A surface that mixes exposed β-strand backbone, nonpolar side chains and many glutamates poses a threefold chemical problem. A partner has to satisfy hydrogen-bonding groups that it takes out of water, fit the hydrophobic patches and accommodate negative charge. Such a site on Rpp4C4, a protein from Trifolieae, was the target of a 77-residue minibinder. All structures and effects described here came from computation, and none was measured at the bench.

The target sequence, possibly a single domain, was: MLDVVKVDQEKAEEEIIFENLEILEFSSLLSLRSFCNGKQAFIFPSLLDVVVKGCPQMKIFSSGFTVAPFLIAVEVENEKKRWKDDLNTTIEQLFKEQVRKAIPFI

The starting binder was: NSDYQELILYYRDDNGNYKYPVLVQKKDSDSVPKAVFPVKARVEDGEIVERYVLFELDKDGNLENRTLTPEEAAALQ

Computed backbone of the complex, before any changes:
């Protein structure tokens, strides 16, 4: 019997690995909506900190899966740390807070 | 708030020094700044290959990223 070909891989996506990235900082990106809006999976084996400052439109980190085994918080203004469940959920929470604050600003 | 929009990627080189490529755009600029960052990719058969991610801020300030082949990355450098 010859090799069996796996046919269920038609939706496989490349995984992108940021091997040595330790800190990812988004600063004053006023129109930024996400790090990536595609379906790529991102692997961050060394990522220790994500910093988000002044990104009021950022709703999500990435549409694909994100794996960051050492990431435990997102830093925001005044060195405050935030975290809820995972990176995407944390970013969504920060976005909801920004929307709530924007009402009095306008 | 500065006059600039920034994406900063901090990584550690072989000597233990931090390197930090910065994608910087002046607010209200028509510029489309670009940066290329080396990565690895796991492709469908589980093989690890070299890739590069092109980061660019479009004219509206949205971050675009896409994975480049080595040939595409060499053409940009």
């Amino acid at each position: 019997m010859l090799d069996v070909v796996k046919v269920d891989q038609e939706k496989a996506e490349e995984e992108i690995i940021f091997e040595n990235l330790e800190i990812l900082e988004f600063s004053s990106l006023l129109s930024l909506r996400s790090f990536c809006n595609g379906k790529q999976a991102f692997i961050f084996p060394s990522l220790l900190d994500v910093v988000v400052k002044g990104c009021p439109q950022m709703k999500i980190f990435s549409s694909g899966f994100t794996v960051a085994p050492f990431l435990i918080a997102v830093e925001v203004e005044n060195e405050k740390k935030r975290w809820k469940d995972d990176l995407n959920t944390t970013i969504e929470q920060l976005f909801k807070e920004q929307v709530r604050k924007a009402i009095p600003f306008i | 708030n500065s006059d600039y929009q920034e994406l900063i990627l901090y990584y550690r080189d072989d000597n233990g020094n931090y390197k930090y490529p910065v994608l910087v755009q002046k607010k209200d600029s028509d510029s489309v700044p670009k940066a290329v960052f080396p990565v690895k990719a796991r492709v469908e058969d589980g093989e690890i290959v070299e890739r590069y991610v092109l980061f660019e801020l479009d004219k509206d300030g949205n971050l675009e990223n896409r994975t480049l082949t080595p040939e595409e990355a060499a053409a940009l450098q």

In the starting model, the binder's first strand paired with the target backbone between Glu22 and Ser27, and its fourth strand with target Glu15 and Ile17. Each new design was made from the running best and compared with it.

The first design combined Asn65→Leu and Arg66→Ile in the binder's sixth strand, and it ranked higher. Asn65 had hydrogen-bonded to the backbone of target Phe35, whereas leucine lay against target Phe35 and Phe42. Position 66 made no lasting contact in either form, and binder Glu72 gained a salt bridge to target Lys11. Covering two aromatic residues plausibly repaid the lost hydrogen bond, although the swaps were not tested separately. Both were carried forward.

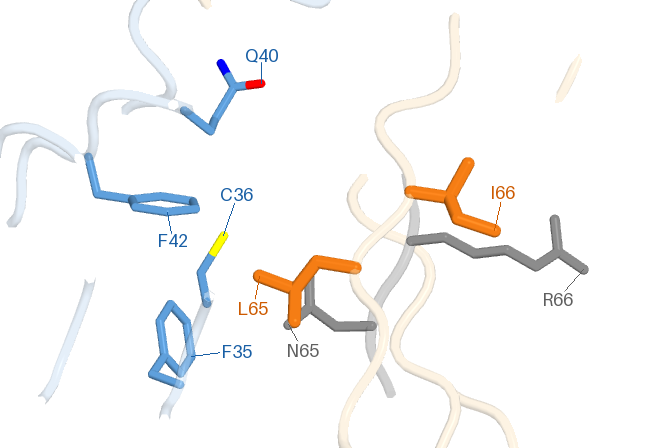
Asn65→Leu and Arg66→Ile are shown with old side chains in gray, new ones in orange, and target Phe35, Cys36, Gln40 and Phe42 in blue. The close-ups each come from a single predicted structure, whose polar contacts are dashed; the text counts only contacts that most of the models share.

Ala35→Tyr and Val39→Ile, in the fourth strand, were together predicted to stabilize the complex. Binder position 35 never engaged the target steadily, and isoleucine met the same target residues as valine: Ile16, Ile17 and Phe18. Its extra carbon may have filled this nonpolar patch more fully, but the contacts did not establish which swap helped. Both joined the running best.

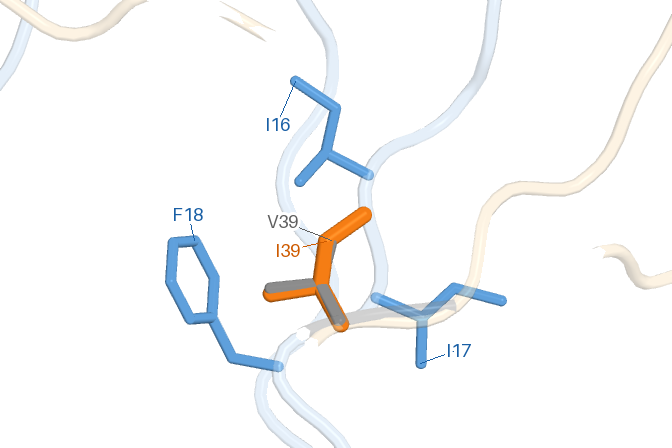
Val39→Ile is shown with target Ile16, Ile17 and Phe18.

With Gln5→Asp and Ile48→Leu, predicted binding was much weaker, and the pair was dropped. In the first strand, glutamine had touched target Ser28 and Leu29 and hydrogen-bonded to the backbone of Leu30; aspartate kept only Leu29. Binder Lys27 also lost target Leu30, while position 48 grazed target Ile17 as before. A short, charged side chain was probably a poor neighbor for these leucines.

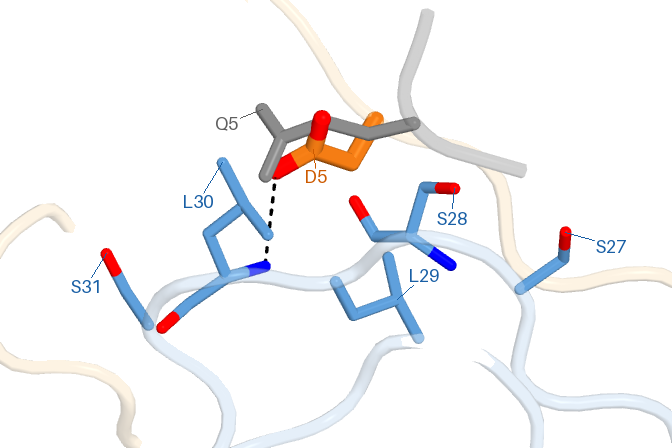
Gln5→Asp is shown with target Ser27 through Ser31.

The design carrying Val22→Arg and Glu64→Arg ranked higher and became the running best. Neither position, in the third and sixth strands respectively, held a target contact before or after. Elsewhere, binder Tyr10 gained a hydrogen bond to target Glu25, and binder Arg12 recovered a salt bridge to target Glu22. Added positive charge might have suited the acidic target, but no direct contact by either arginine explained the gain.

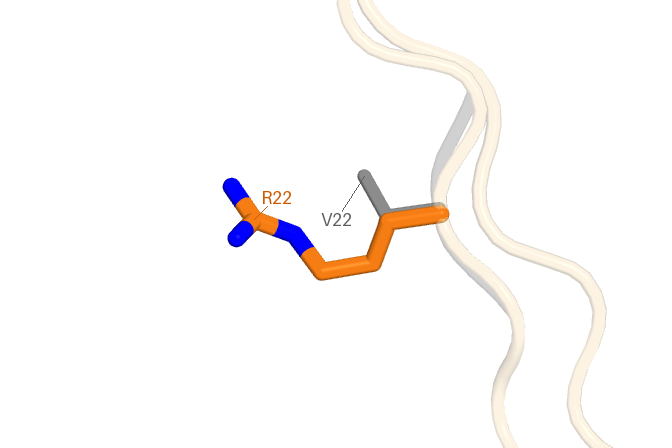
Val22→Arg is shown, with no target residue near enough to be drawn.

Arg12→Tyr with Ile39→Phe was predicted to destabilize the complex and was not kept. Tyrosine preserved the backbone hydrogen bonds to target Asn20 but replaced the salt bridge to target Glu22 with simple contact. Phenylalanine reached target Ile16 and Phe18 but lost Ile17, suggesting that a flat ring followed this surface less closely than a branched chain.

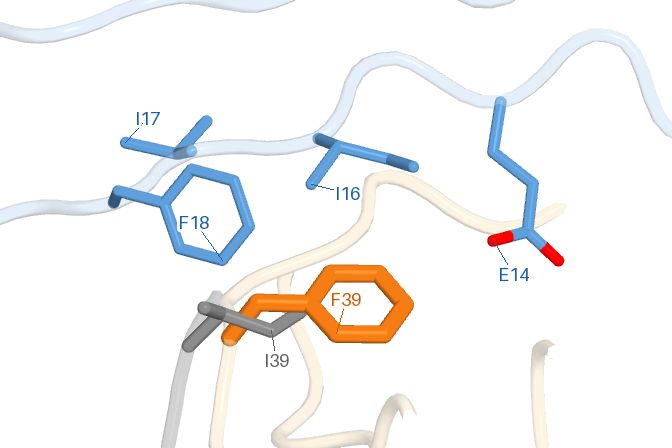
Ile39→Phe is shown with target Glu14, Ile16, Ile17 and Phe18.

Pairing Ile8→Asn with Ile39→Phe gave a design that ranked far lower. Asparagine retained both the backbone pairing and the side-chain contact with target Glu25, while phenylalanine again missed target Ile17. Asparagine favors strand geometry less than isoleucine does, so it may have loosened the first strand, where binder Tyr10 and Arg12 lost their side-chain bonds to the target.

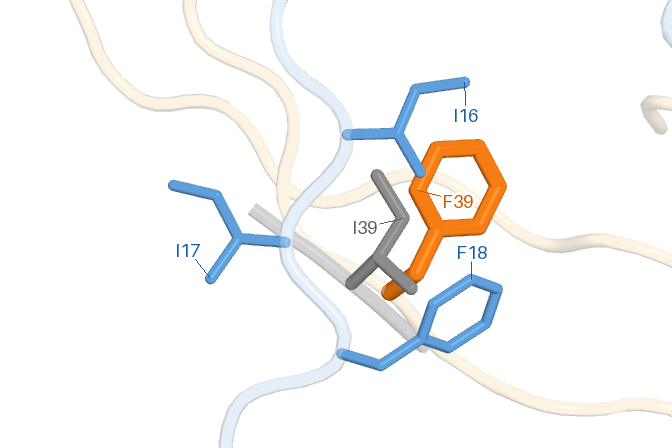
Ile39→Phe is shown beside target Ile16, Ile17 and Phe18.

Lys27→Ser and Leu63→Val made the design less likely to bind, by the model. In a binder loop, serine gave up lysine's contact with target Leu30. In the sixth strand, valine met target Leu29 and Leu32 in place of Phe35. Both swaps shortened a side chain, and the reduced reach of either could have accounted for the decline.

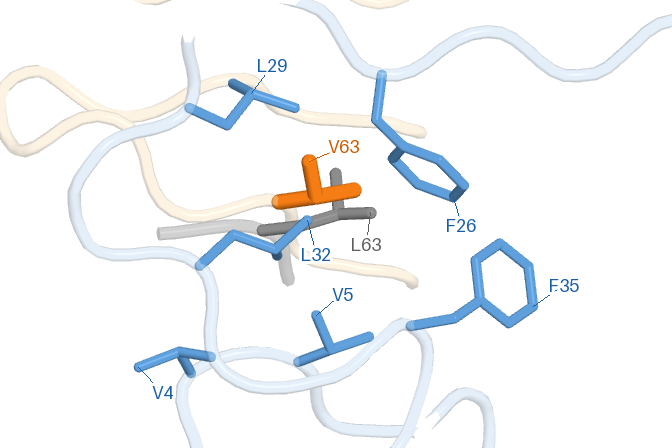
Leu63→Val is shown among target residues including Phe26, Leu29, Leu32 and Phe35.

Lys40→Arg and Asp60→His were predicted to be tolerated, leaving the ranking about level, and were not adopted. Arginine kept the backbone pairing with target Ile17 and exchanged side-chain contact with that residue for a salt bridge to target Glu19, perhaps an even trade. Loop residue 60 bonded to target Ser31 through its own backbone, which histidine supplied just as aspartate had.

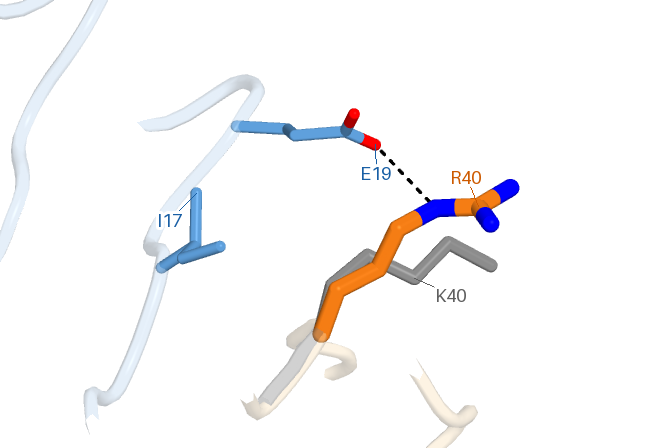
Lys40→Arg is shown with target Ile17 and Glu19.

The combination of Lys26→Pro and Ile39→Phe was predicted to be severely damaging. Binder position 26 had no persistent target contact, but proline lacks an amide hydrogen and could have disturbed the third strand. Phenylalanine once more lost target Ile17. Its presence in three lower-ranking designs cast suspicion on it, though it was never tested alone.

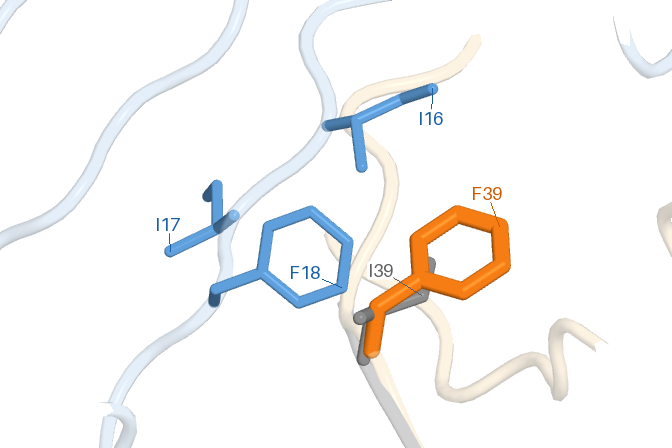
Ile39→Phe is shown alongside target Ile16, Ile17 and Phe18.

After Ile39→Val and Ile48→Phe, predicted binding was essentially unchanged, and the running best stood. Valine still touched target Ile16, Ile17 and Phe18, and the ring at binder position 48 made fuller contact with target Ile17 than isoleucine had. Either valine and isoleucine were nearly equivalent at position 39, or the new contact compensated for the smaller residue.

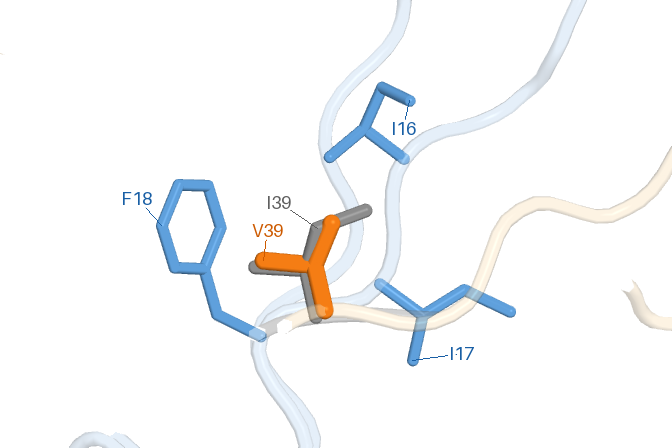
Ile39→Val is shown with target Ile16, Ile17 and Phe18.

Leu9→Lys with Gly61→Pro ranked far lower. Leucine had rested on target Leu21, and glycine had lain at the fringe of target Leu29 and Leu32. The variant could not be placed reliably on the target, so its contacts were unknown. A charge at a nonpolar contact and a rigid proline in the sixth strand were both plausible causes.

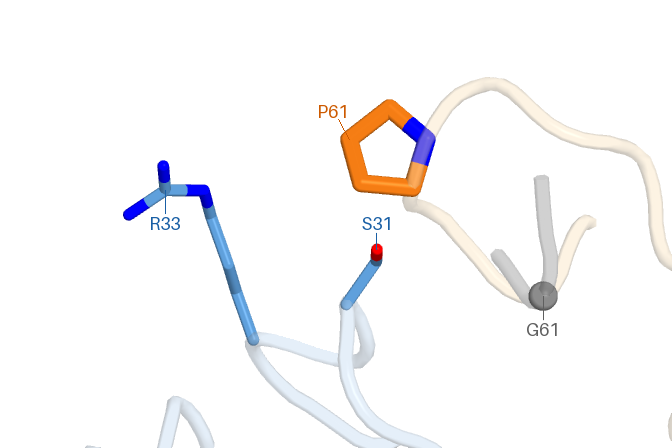
Gly61→Pro is overlaid on the earlier design's pose, with target Ser31 and Arg33.

Tyr10→Ile and Arg12→Gln, both in the first strand, ranked about level with the running best and did not replace it. The side-chain bonds to target Glu25 and Glu22 disappeared, but backbone pairing with target Asn20, Glu22 and Ile23 survived, and binder Tyr18 picked up a hydrogen bond to Glu22. The lost polar interactions therefore appeared replaceable, as is common where water competes for them.

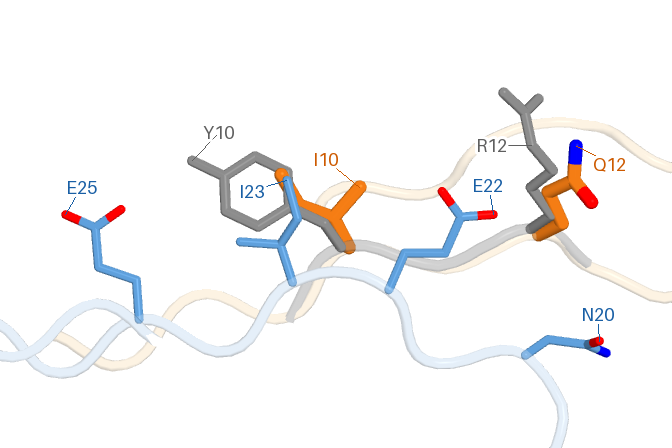
Tyr10→Ile and Arg12→Gln are shown with target Asn20, Glu22, Ile23 and Glu25.

Tyr10→Phe and Leu57→Pro were predicted to destabilize the complex greatly. Phenylalanine kept the strand pairing but lacked the hydroxyl for bonding to target Glu25, and proline lost leucine's contact with target Leu29. Because the preceding design had tolerated losing that hydrogen bond, proline in the fifth strand was the likelier cause.

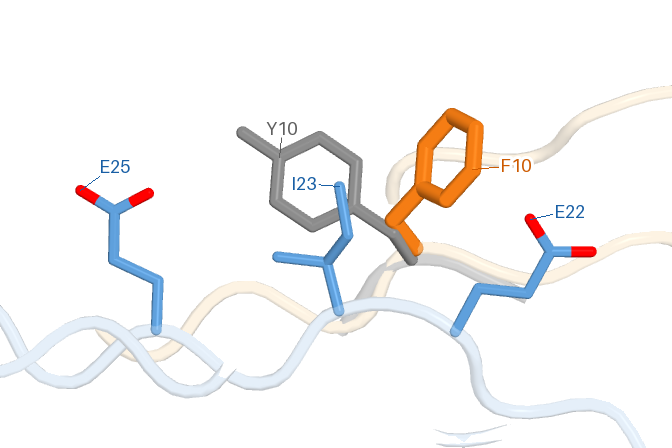
Tyr10→Phe is shown with target Glu22, Ile23 and Glu25.

With Tyr11→Val and Ile48→Met, predicted binding was weaker. Tyrosine had only skimmed target Asn20, Leu21 and Glu22, whereas valine settled against Asn20, and methionine made firmer contact with target Ile17. These contacts did not explain the result; the tyrosine may have supported the binder's own fold.

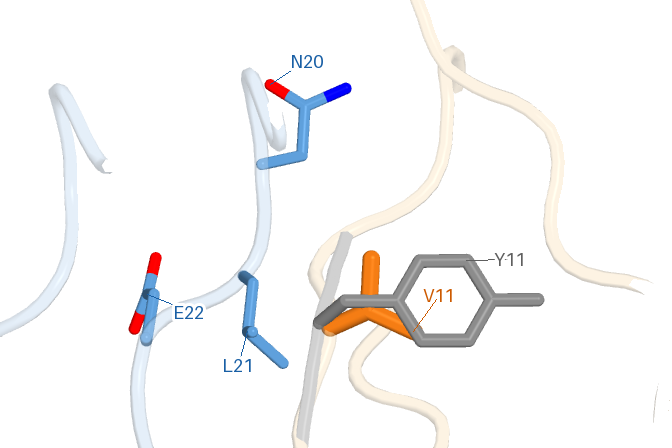
Tyr11→Val is shown with target Asn20, Leu21 and Glu22.

Ile8→Glu and Phe55→Thr left the design far less likely to bind, by the model. Isoleucine had paired with target Glu25, and phenylalanine, in the fifth strand, had contacted target Phe18 and Phe35. No trustworthy arrangement emerged for the variant. Repulsion between glutamates, loss of aromatic packing, or both could have been responsible.

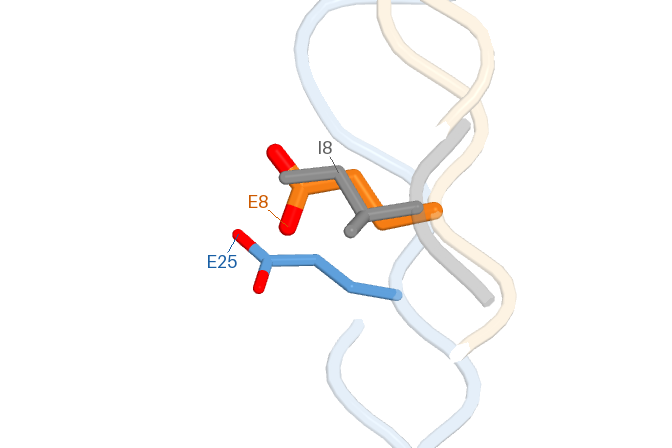
Ile8→Glu is shown with target Glu25.

The design with Gln5→Ile and Lys40→Met ranked far lower. Methionine reproduced lysine's contacts with target Ile17 and Glu19, though without a complementary charge. Isoleucine kept target Leu29 but lost Ser28, and binder Lys27 parted from target Leu30. Aspartate at position 5 had been accompanied by the same losses, hinting that glutamine's length mattered there.

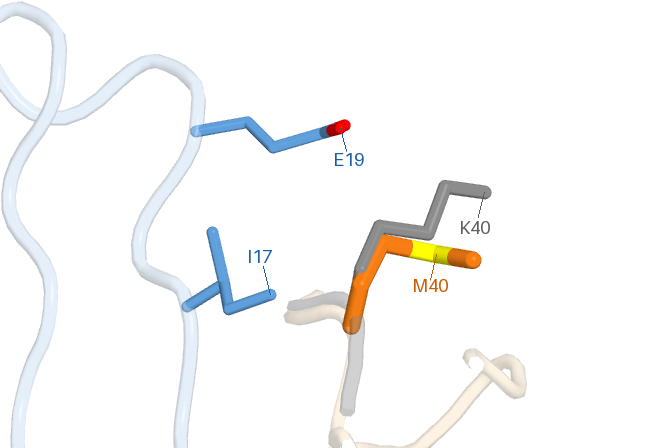
Lys40→Met is shown with target Ile17 and Glu19.

Leu9→Val together with Ala41→Gly was predicted to be highly damaging. Valine retained target Leu21 and added Leu24, so its contacts revealed no obvious defect. Glycine lost alanine's contact with target Glu14, which also lost its salt bridge to binder Arg51 and came close to the like-charged binder Glu44. A more flexible fourth strand may have allowed this unfavorable rearrangement.

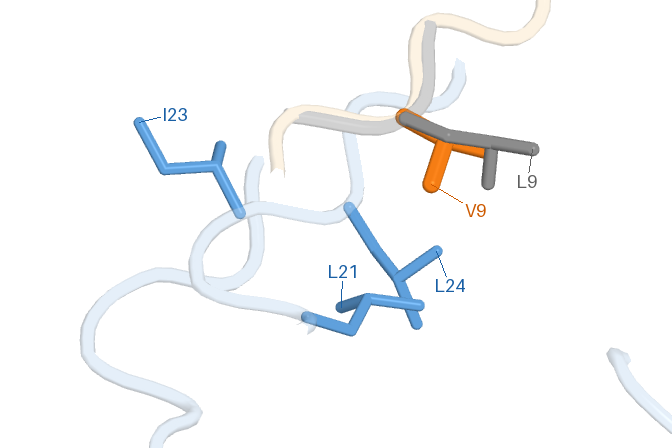
Leu9→Val is shown with target Leu21, Ile23 and Leu24.

The best design overall was the fourth, which carried Val22→Arg, Ala35→Tyr, Val39→Ile, Glu64→Arg, Asn65→Leu and Arg66→Ile. It ranked far higher than the start, and its interface was predicted with confidence.

Its sequence was: NSDYQELILYYRDDNGNYKYPRLVQKKDSDSVPKYVFPIKARVEDGEIVERYVLFELDKDGNLRLITLTPEEAAALQ

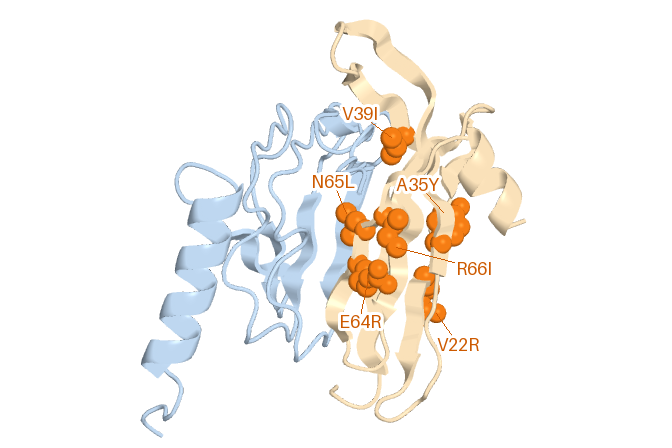
The whole final complex is shown with the target in pale blue, the binder in pale orange and side chains differing from the start as orange spheres.

Taken together, the predictions favored a binder that paired two strands with the target backbone, through positions 6, 8, 10 and 12 and positions 40 and 42, and supported them with nonpolar side chains. Binder Leu9 and Phe37 covered target Leu21, isoleucine or valine at position 39 spanned target Ile16 to Phe18, and binder Leu57 met target Leu29. Binder Phe55, Leu63 and Leu65 gathered around target Phe35. The favored binder also kept Gln5, Ile8, Tyr11, Lys27, Ala41 and a basic residue at position 40, and was more positively charged than the start. Positions 10, 12 and 60, which bonded through their backbones, accepted some variation.

The predictions disfavored designs with proline or glycine introduced into strands, an aromatic ring at position 39, a charge at position 9, an acid at position 5 or 8, or a small polar residue at position 55. Because every swap was made alongside another, each of these preferences remained an inference from paired changes.